# Mutational analysis of a minibinder modelled against Penaeus lectin D

Target, lectin D from Penaeus: MALSLLLFVLGASTFATVDAACDLPFKVIGGRCFLVENFAKGAWADTNHWCGYYGATLAKLDDASVFAALVQEIKDSGISETFFWIGASDSAAEGNWVWLDGTPVAMGTPFWSLTGSSCTVQEPKGGTGQNCAALHPKRSYYFDDIGCTTQAGAICEKI

Starting binder, 93 residues: MVLKKFLGIVEAKKKKSIYVVMLFESEKGVAVIIHKFPADPNKSGQEGVSVELPKKYLKHAEKLLKKLEKLIKNPNLSKKEILKEIKKFAKKL

The site on the target comprised helical residues W50, Y53, Y54, E73, D76 and S77, strand residues K27, L35, V36 and E37, and loop residues L24, P25, N38, F39, A40, K41, I79 and Q151. The binder met it chiefly through three strands and a loop following the third. All structures and binding effects described here, however plausible, were computed rather than measured.

## V20L

The V20L mutant was compared with the starting design, and its predicted binding was judged equivalent. Valine, on the binder's second strand, had rested against target P25, whereas the longer leucine reached target Y54. One hydrophobic contact apparently compensated for the other, and V20 was retained.

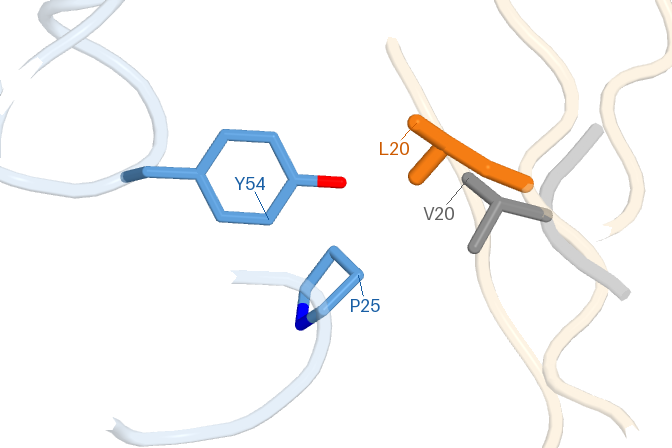
V20L beside target P25 and Y54, with the old side chain gray, the new one orange and the target's residues blue. Only one of the repeated predictions is pictured each time, with dashes for its possible hydrogen bonds; the description keeps to bonds found in a majority of the models.

## E47Y

The E47Y mutant's predicted binding underperformed the running best. Glutamate, on the fourth strand, had only grazed target F39, and with tyrosine the binder could not be placed reliably on the target. The bulky ring may have been hard to accommodate, but no contacts were available to test this. E47 was kept.

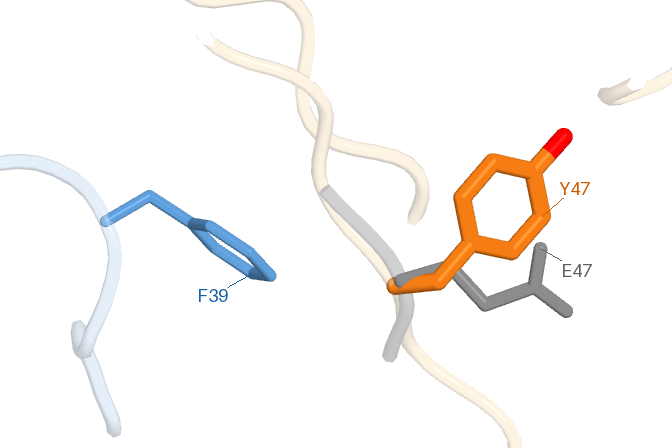
E47Y near target F39.

## H35E

Adding H35E was expected to make binding much tighter. Histidine, on the third strand, had hydrogen-bonded to target E37 and lain against target F39. Glutamate preserved the F39 contact but put a negative charge near E37, ordinarily unfavorable, so the local contacts did not explain the gain. Elsewhere, binder Q46 exchanged its hydrogen bond to target N38 for a backbone-to-backbone bond with target S77, perhaps reflecting a better-seated loop. This mutant became the running best.

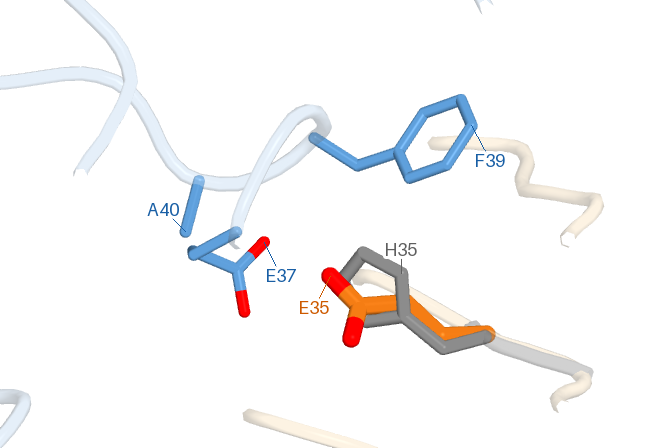
H35E with target E37, F39 and A40.

## M22N

In the presence of M22N, modelled binding appeared greatly diminished. Methionine, on the second strand, had covered target A40, while the shorter, polar asparagine found no stable partner. Binder F6 gained target W50 and Q46 recovered its bond to target N38, but binder K43, S44 and Q46 lost contacts with target K27, D76 and F39, respectively. The small A40 side chain probably needed a long nonpolar neighbor to fill the space above it, and M22 stayed.

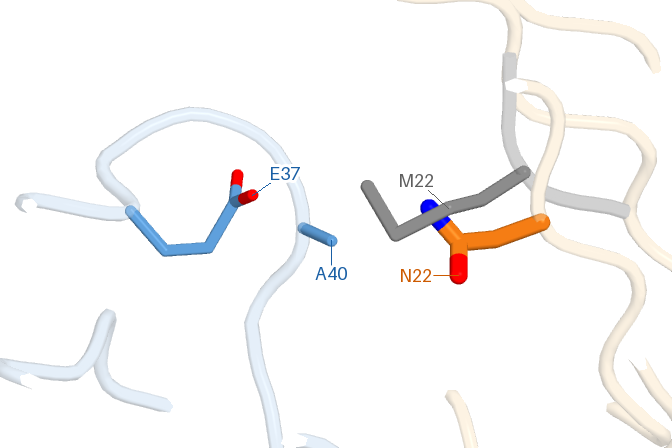
M22N with target E37 and A40.

## F6Y

The F6Y mutant's predicted binding was judged far worse than that of the running best. Phenylalanine, on the first strand, had lain against target Y53, but tyrosine held no consistent contact. Binder L3 also left target A40, and Q46 lost its bond to target S77. Since the residues differ only by a hydroxyl, the position seemed to allow little added size or polarity. The mutation was discarded.

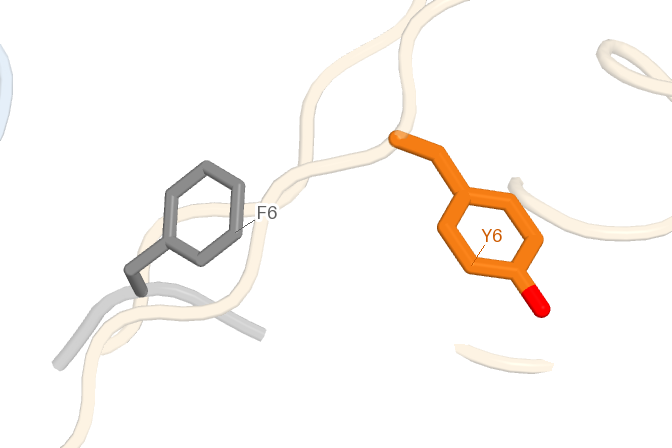
F6Y, with the old binder laid onto the new pose and no target residue close enough to be drawn.

## F37M + P41T

The F37M + P41T mutant underperformed the running best in predicted binding. On the third strand, phenylalanine had spanned target P25 and L35, whereas methionine touched only P25. In the adjoining loop, proline's backbone hydrogen bond to target K27 gave way to threonine resting against that lysine. Either loss could have mattered, and their effects could not be separated. Neither mutation was retained.

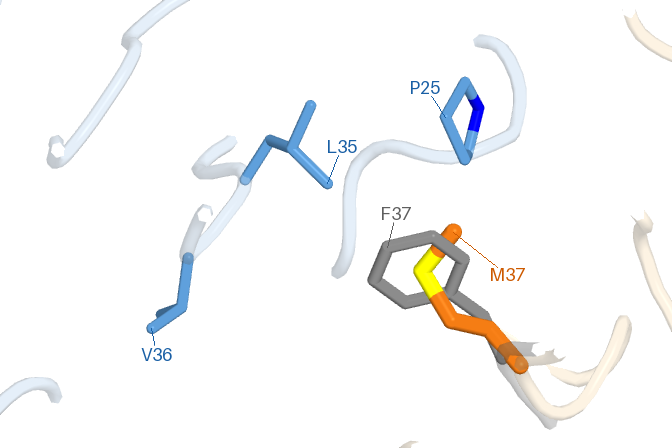
F37M with target P25, L35 and V36.

## F37Y

Adding F37Y was predicted to make binding tighter. Tyrosine spanned target P25 and L35 just as phenylalanine had, consistent with a flat ring suiting this nonpolar patch. The hydroxyl formed no identified hydrogen bond, so the contacts left the improvement unexplained. The mutant, carrying H35E + F37Y, became the running best.

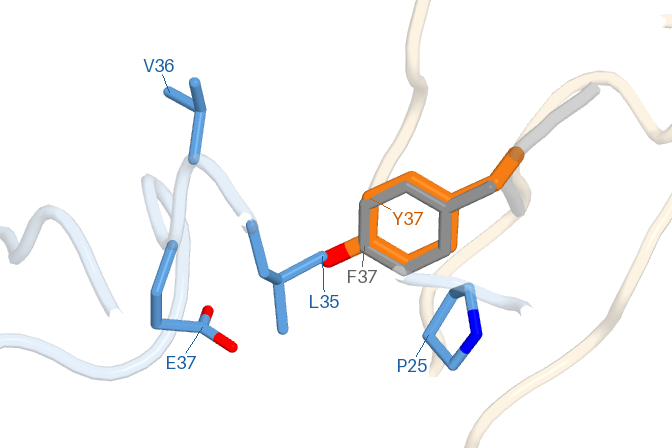
F37Y with target P25, L35, V36 and E37.

## E35P

With E35P present, predicted binding appeared severely diminished. Glutamate had lain against target F39, close to target E37, but the proline mutant yielded no dependable placement. Unlike histidine and glutamate, proline lacks a backbone amide hydrogen and restricts backbone geometry, so it may have distorted the binder's third strand. E35 was kept.

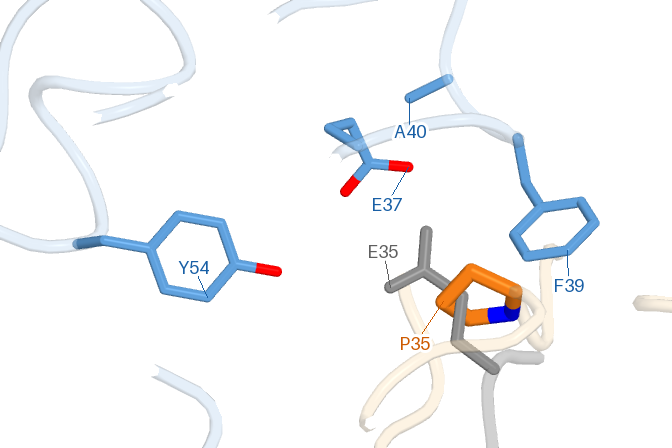
E35P laid onto the earlier design's pose, with target E37, F39, A40 and Y54.

## E47K

Against the running best, the E47K mutant's computed binding was judged worse. Lysine, like glutamate, merely brushed target F39. Binder S50 gained a hydrogen bond to the F39 backbone, while binder V20 lost target P25. Because tyrosine had also fared worse here, glutamate may have helped indirectly, through its charge or by supporting the binder's conformation. It was again retained.

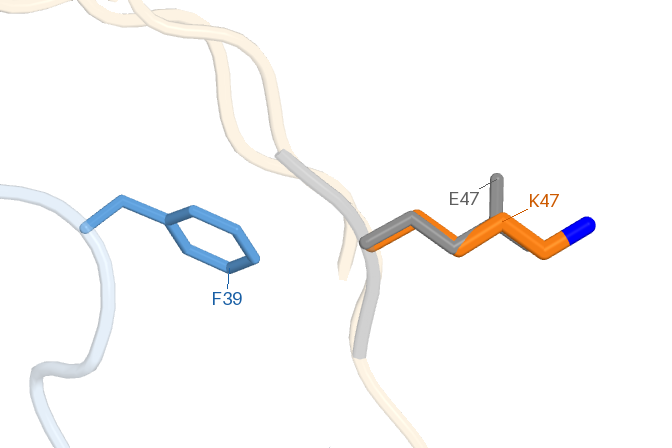
E47K near target F39.

## Y37N

The Y37N mutant's predicted binding fell far short of the running best. Tyrosine had covered target P25 and L35, but asparagine reached only P25. Binder Q46 moved from target F39 to N38, hydrogen-bonding to its backbone, while binder V20 lost target P25 and S44 lost target D76. Methionine had likewise missed L35 in the double mutant, suggesting that an aromatic ring was best able to bridge the patch. Y37 stayed.

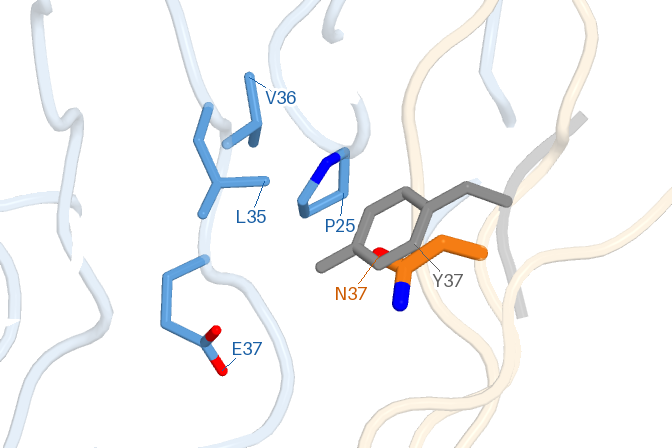
Y37N with target P25, L35, V36 and E37.

## I33T

Adding I33T was expected to make binding much weaker. Isoleucine, on the third strand, had contacted target F39 and A40, and threonine kept only F39. Binder L3 also lost A40, and binder M22 gained target Y54 as I9 left it. Threonine is branched like isoleucine but smaller and more polar, which probably loosened the hydrophobic cluster around A40. The mutation was not adopted.

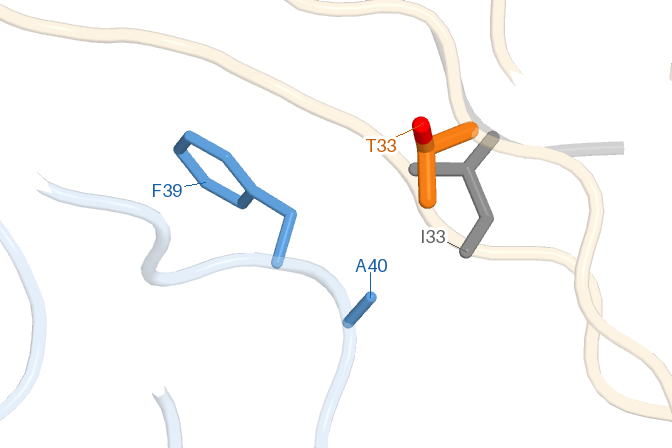
I33T with target F39 and A40.

## F6W

In the presence of F6W, modelled binding appeared sharply diminished. Tryptophan lay against target Y54 rather than Y53, and binder I9 lost its own Y54 contact. Binder L3 moved from target A40 to Y53, forming a backbone hydrogen bond there, and Q46 lost its bond to target S77. Tyrosine had caused the same losses at L3 and Q46, supporting the inference that rings larger than phenylalanine disturbed this edge of the interface. F6 was kept.

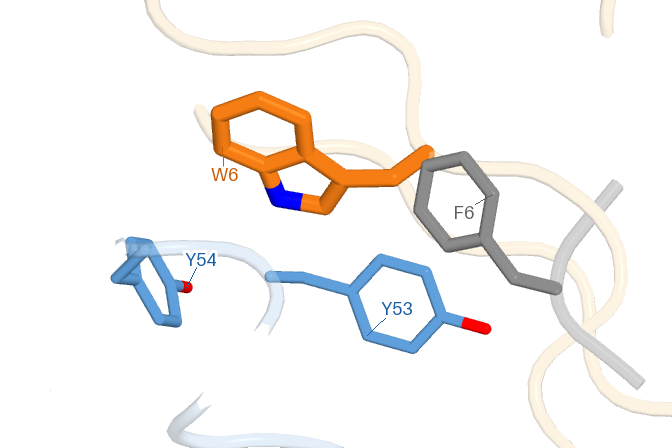
F6W with target Y53 and Y54, the old binder laid onto the new pose.

## I9L

The I9L mutant's predicted binding was judged far worse than that of the running best. Isoleucine, on the first strand, had touched target Y54, but leucine made no lasting contact and the binder shifted. Binder F6 met Y54 instead, L3 moved from target A40 to Y53, and V20 and Q46 lost target P25 and S77, respectively. As the two residues are isomers, shape probably mattered more than hydrophobicity. The mutation was set aside.

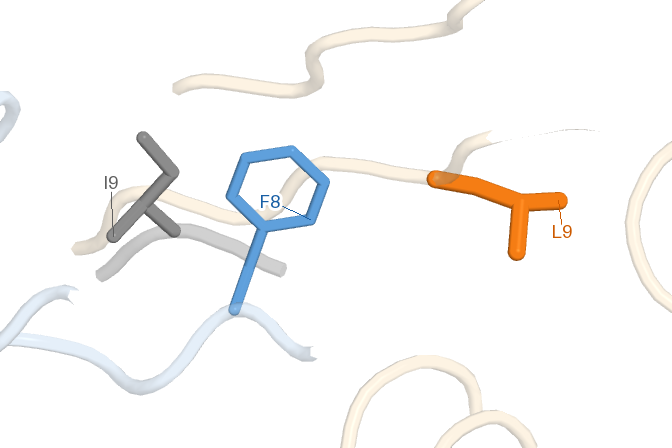
I9L with target F8, the old binder laid onto the new pose.

## I9K + I18F

The I9K + I18F mutant outperformed the running best in predicted binding. Lysine lay against both target Y53 and Y54, where isoleucine had reached only Y54. Its long, flexible chain may have followed the rings in a way that leucine could not, and its charge can interact favorably with aromatic faces. On the second strand, phenylalanine extended isoleucine's contact with target L24 to include P25. Neither mutation could be credited alone, and both entered the running best.

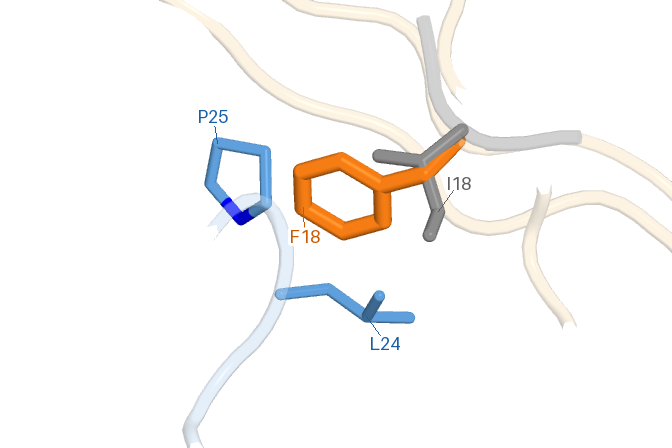
I18F with target L24 and P25.

## P41E

Adding P41E was expected to leave binding about the same. Glutamate preserved proline's backbone hydrogen bond to target K27, and binder S44 gained a bond to that lysine without evident benefit. A backbone interaction need not depend on a particular side chain, although it had been absent in the threonine-containing double mutant. P41 was retained.

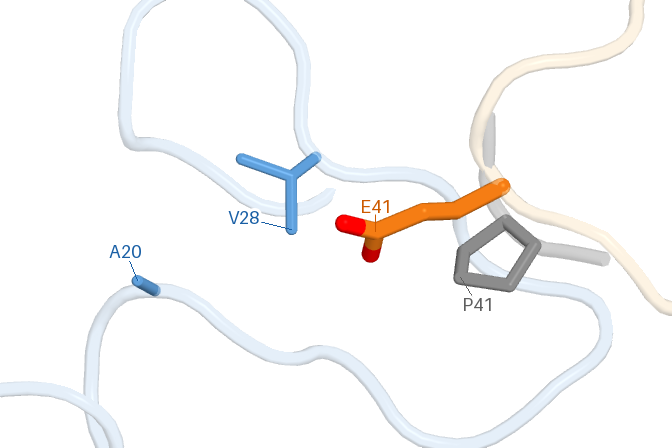
P41E with target A20 and V28.

## The final design and the requirements of the site

The best design overall carried I9K + I18F + H35E + F37Y. Its predicted binding was far better than that of the starting design, and its interface was modelled with confidence.

Final binder: MVLKKFLGKVEAKKKKSFYVVMLFESEKGVAVIIEKYPADPNKSGQEGVSVELPKKYLKHAEKLLKKLEKLIKNPNLSKKEILKEIKKFAKKL

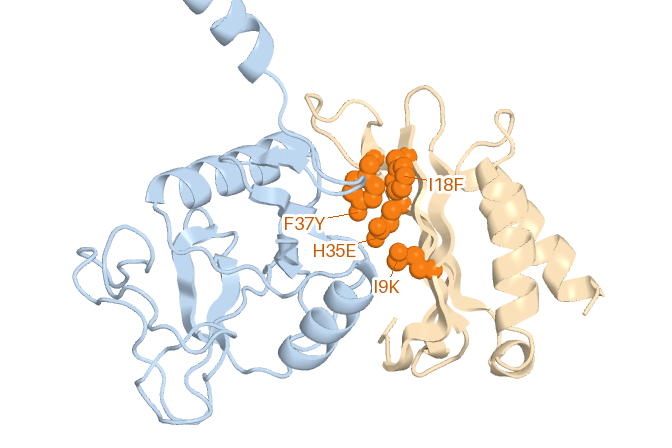
The whole final complex, with the target pale blue, the binder pale orange and side chains that differ from the start as orange spheres.

The predictions favored close nonpolar coverage of target F39, A40 and W50, supplied by binder L3, M22, F24 and I33, and disfavored smaller polar residues at binder positions 22 and 33. Beside target Y53 and Y54, they favored phenylalanine at binder position 6 and either isoleucine or, together with F18, lysine at position 9. Over target L24, P25 and L35, they favored an aromatic ring at binder position 37, preferably tyrosine, with phenylalanine at 18 as part of that pair and valine or leucine at 20.

Among the polar positions, the predictions preferred glutamate at binder position 35, despite nearby target E37, and at 47. The binder loop containing P41, K43, S44 and Q46 supplied hydrogen bonds to target K27, E73, V36 and S77, and accepted glutamate at 41. The models argued against larger rings at binder position 6, leucine at 9, proline at 35, asparagine at 37, and tyrosine or lysine at 47.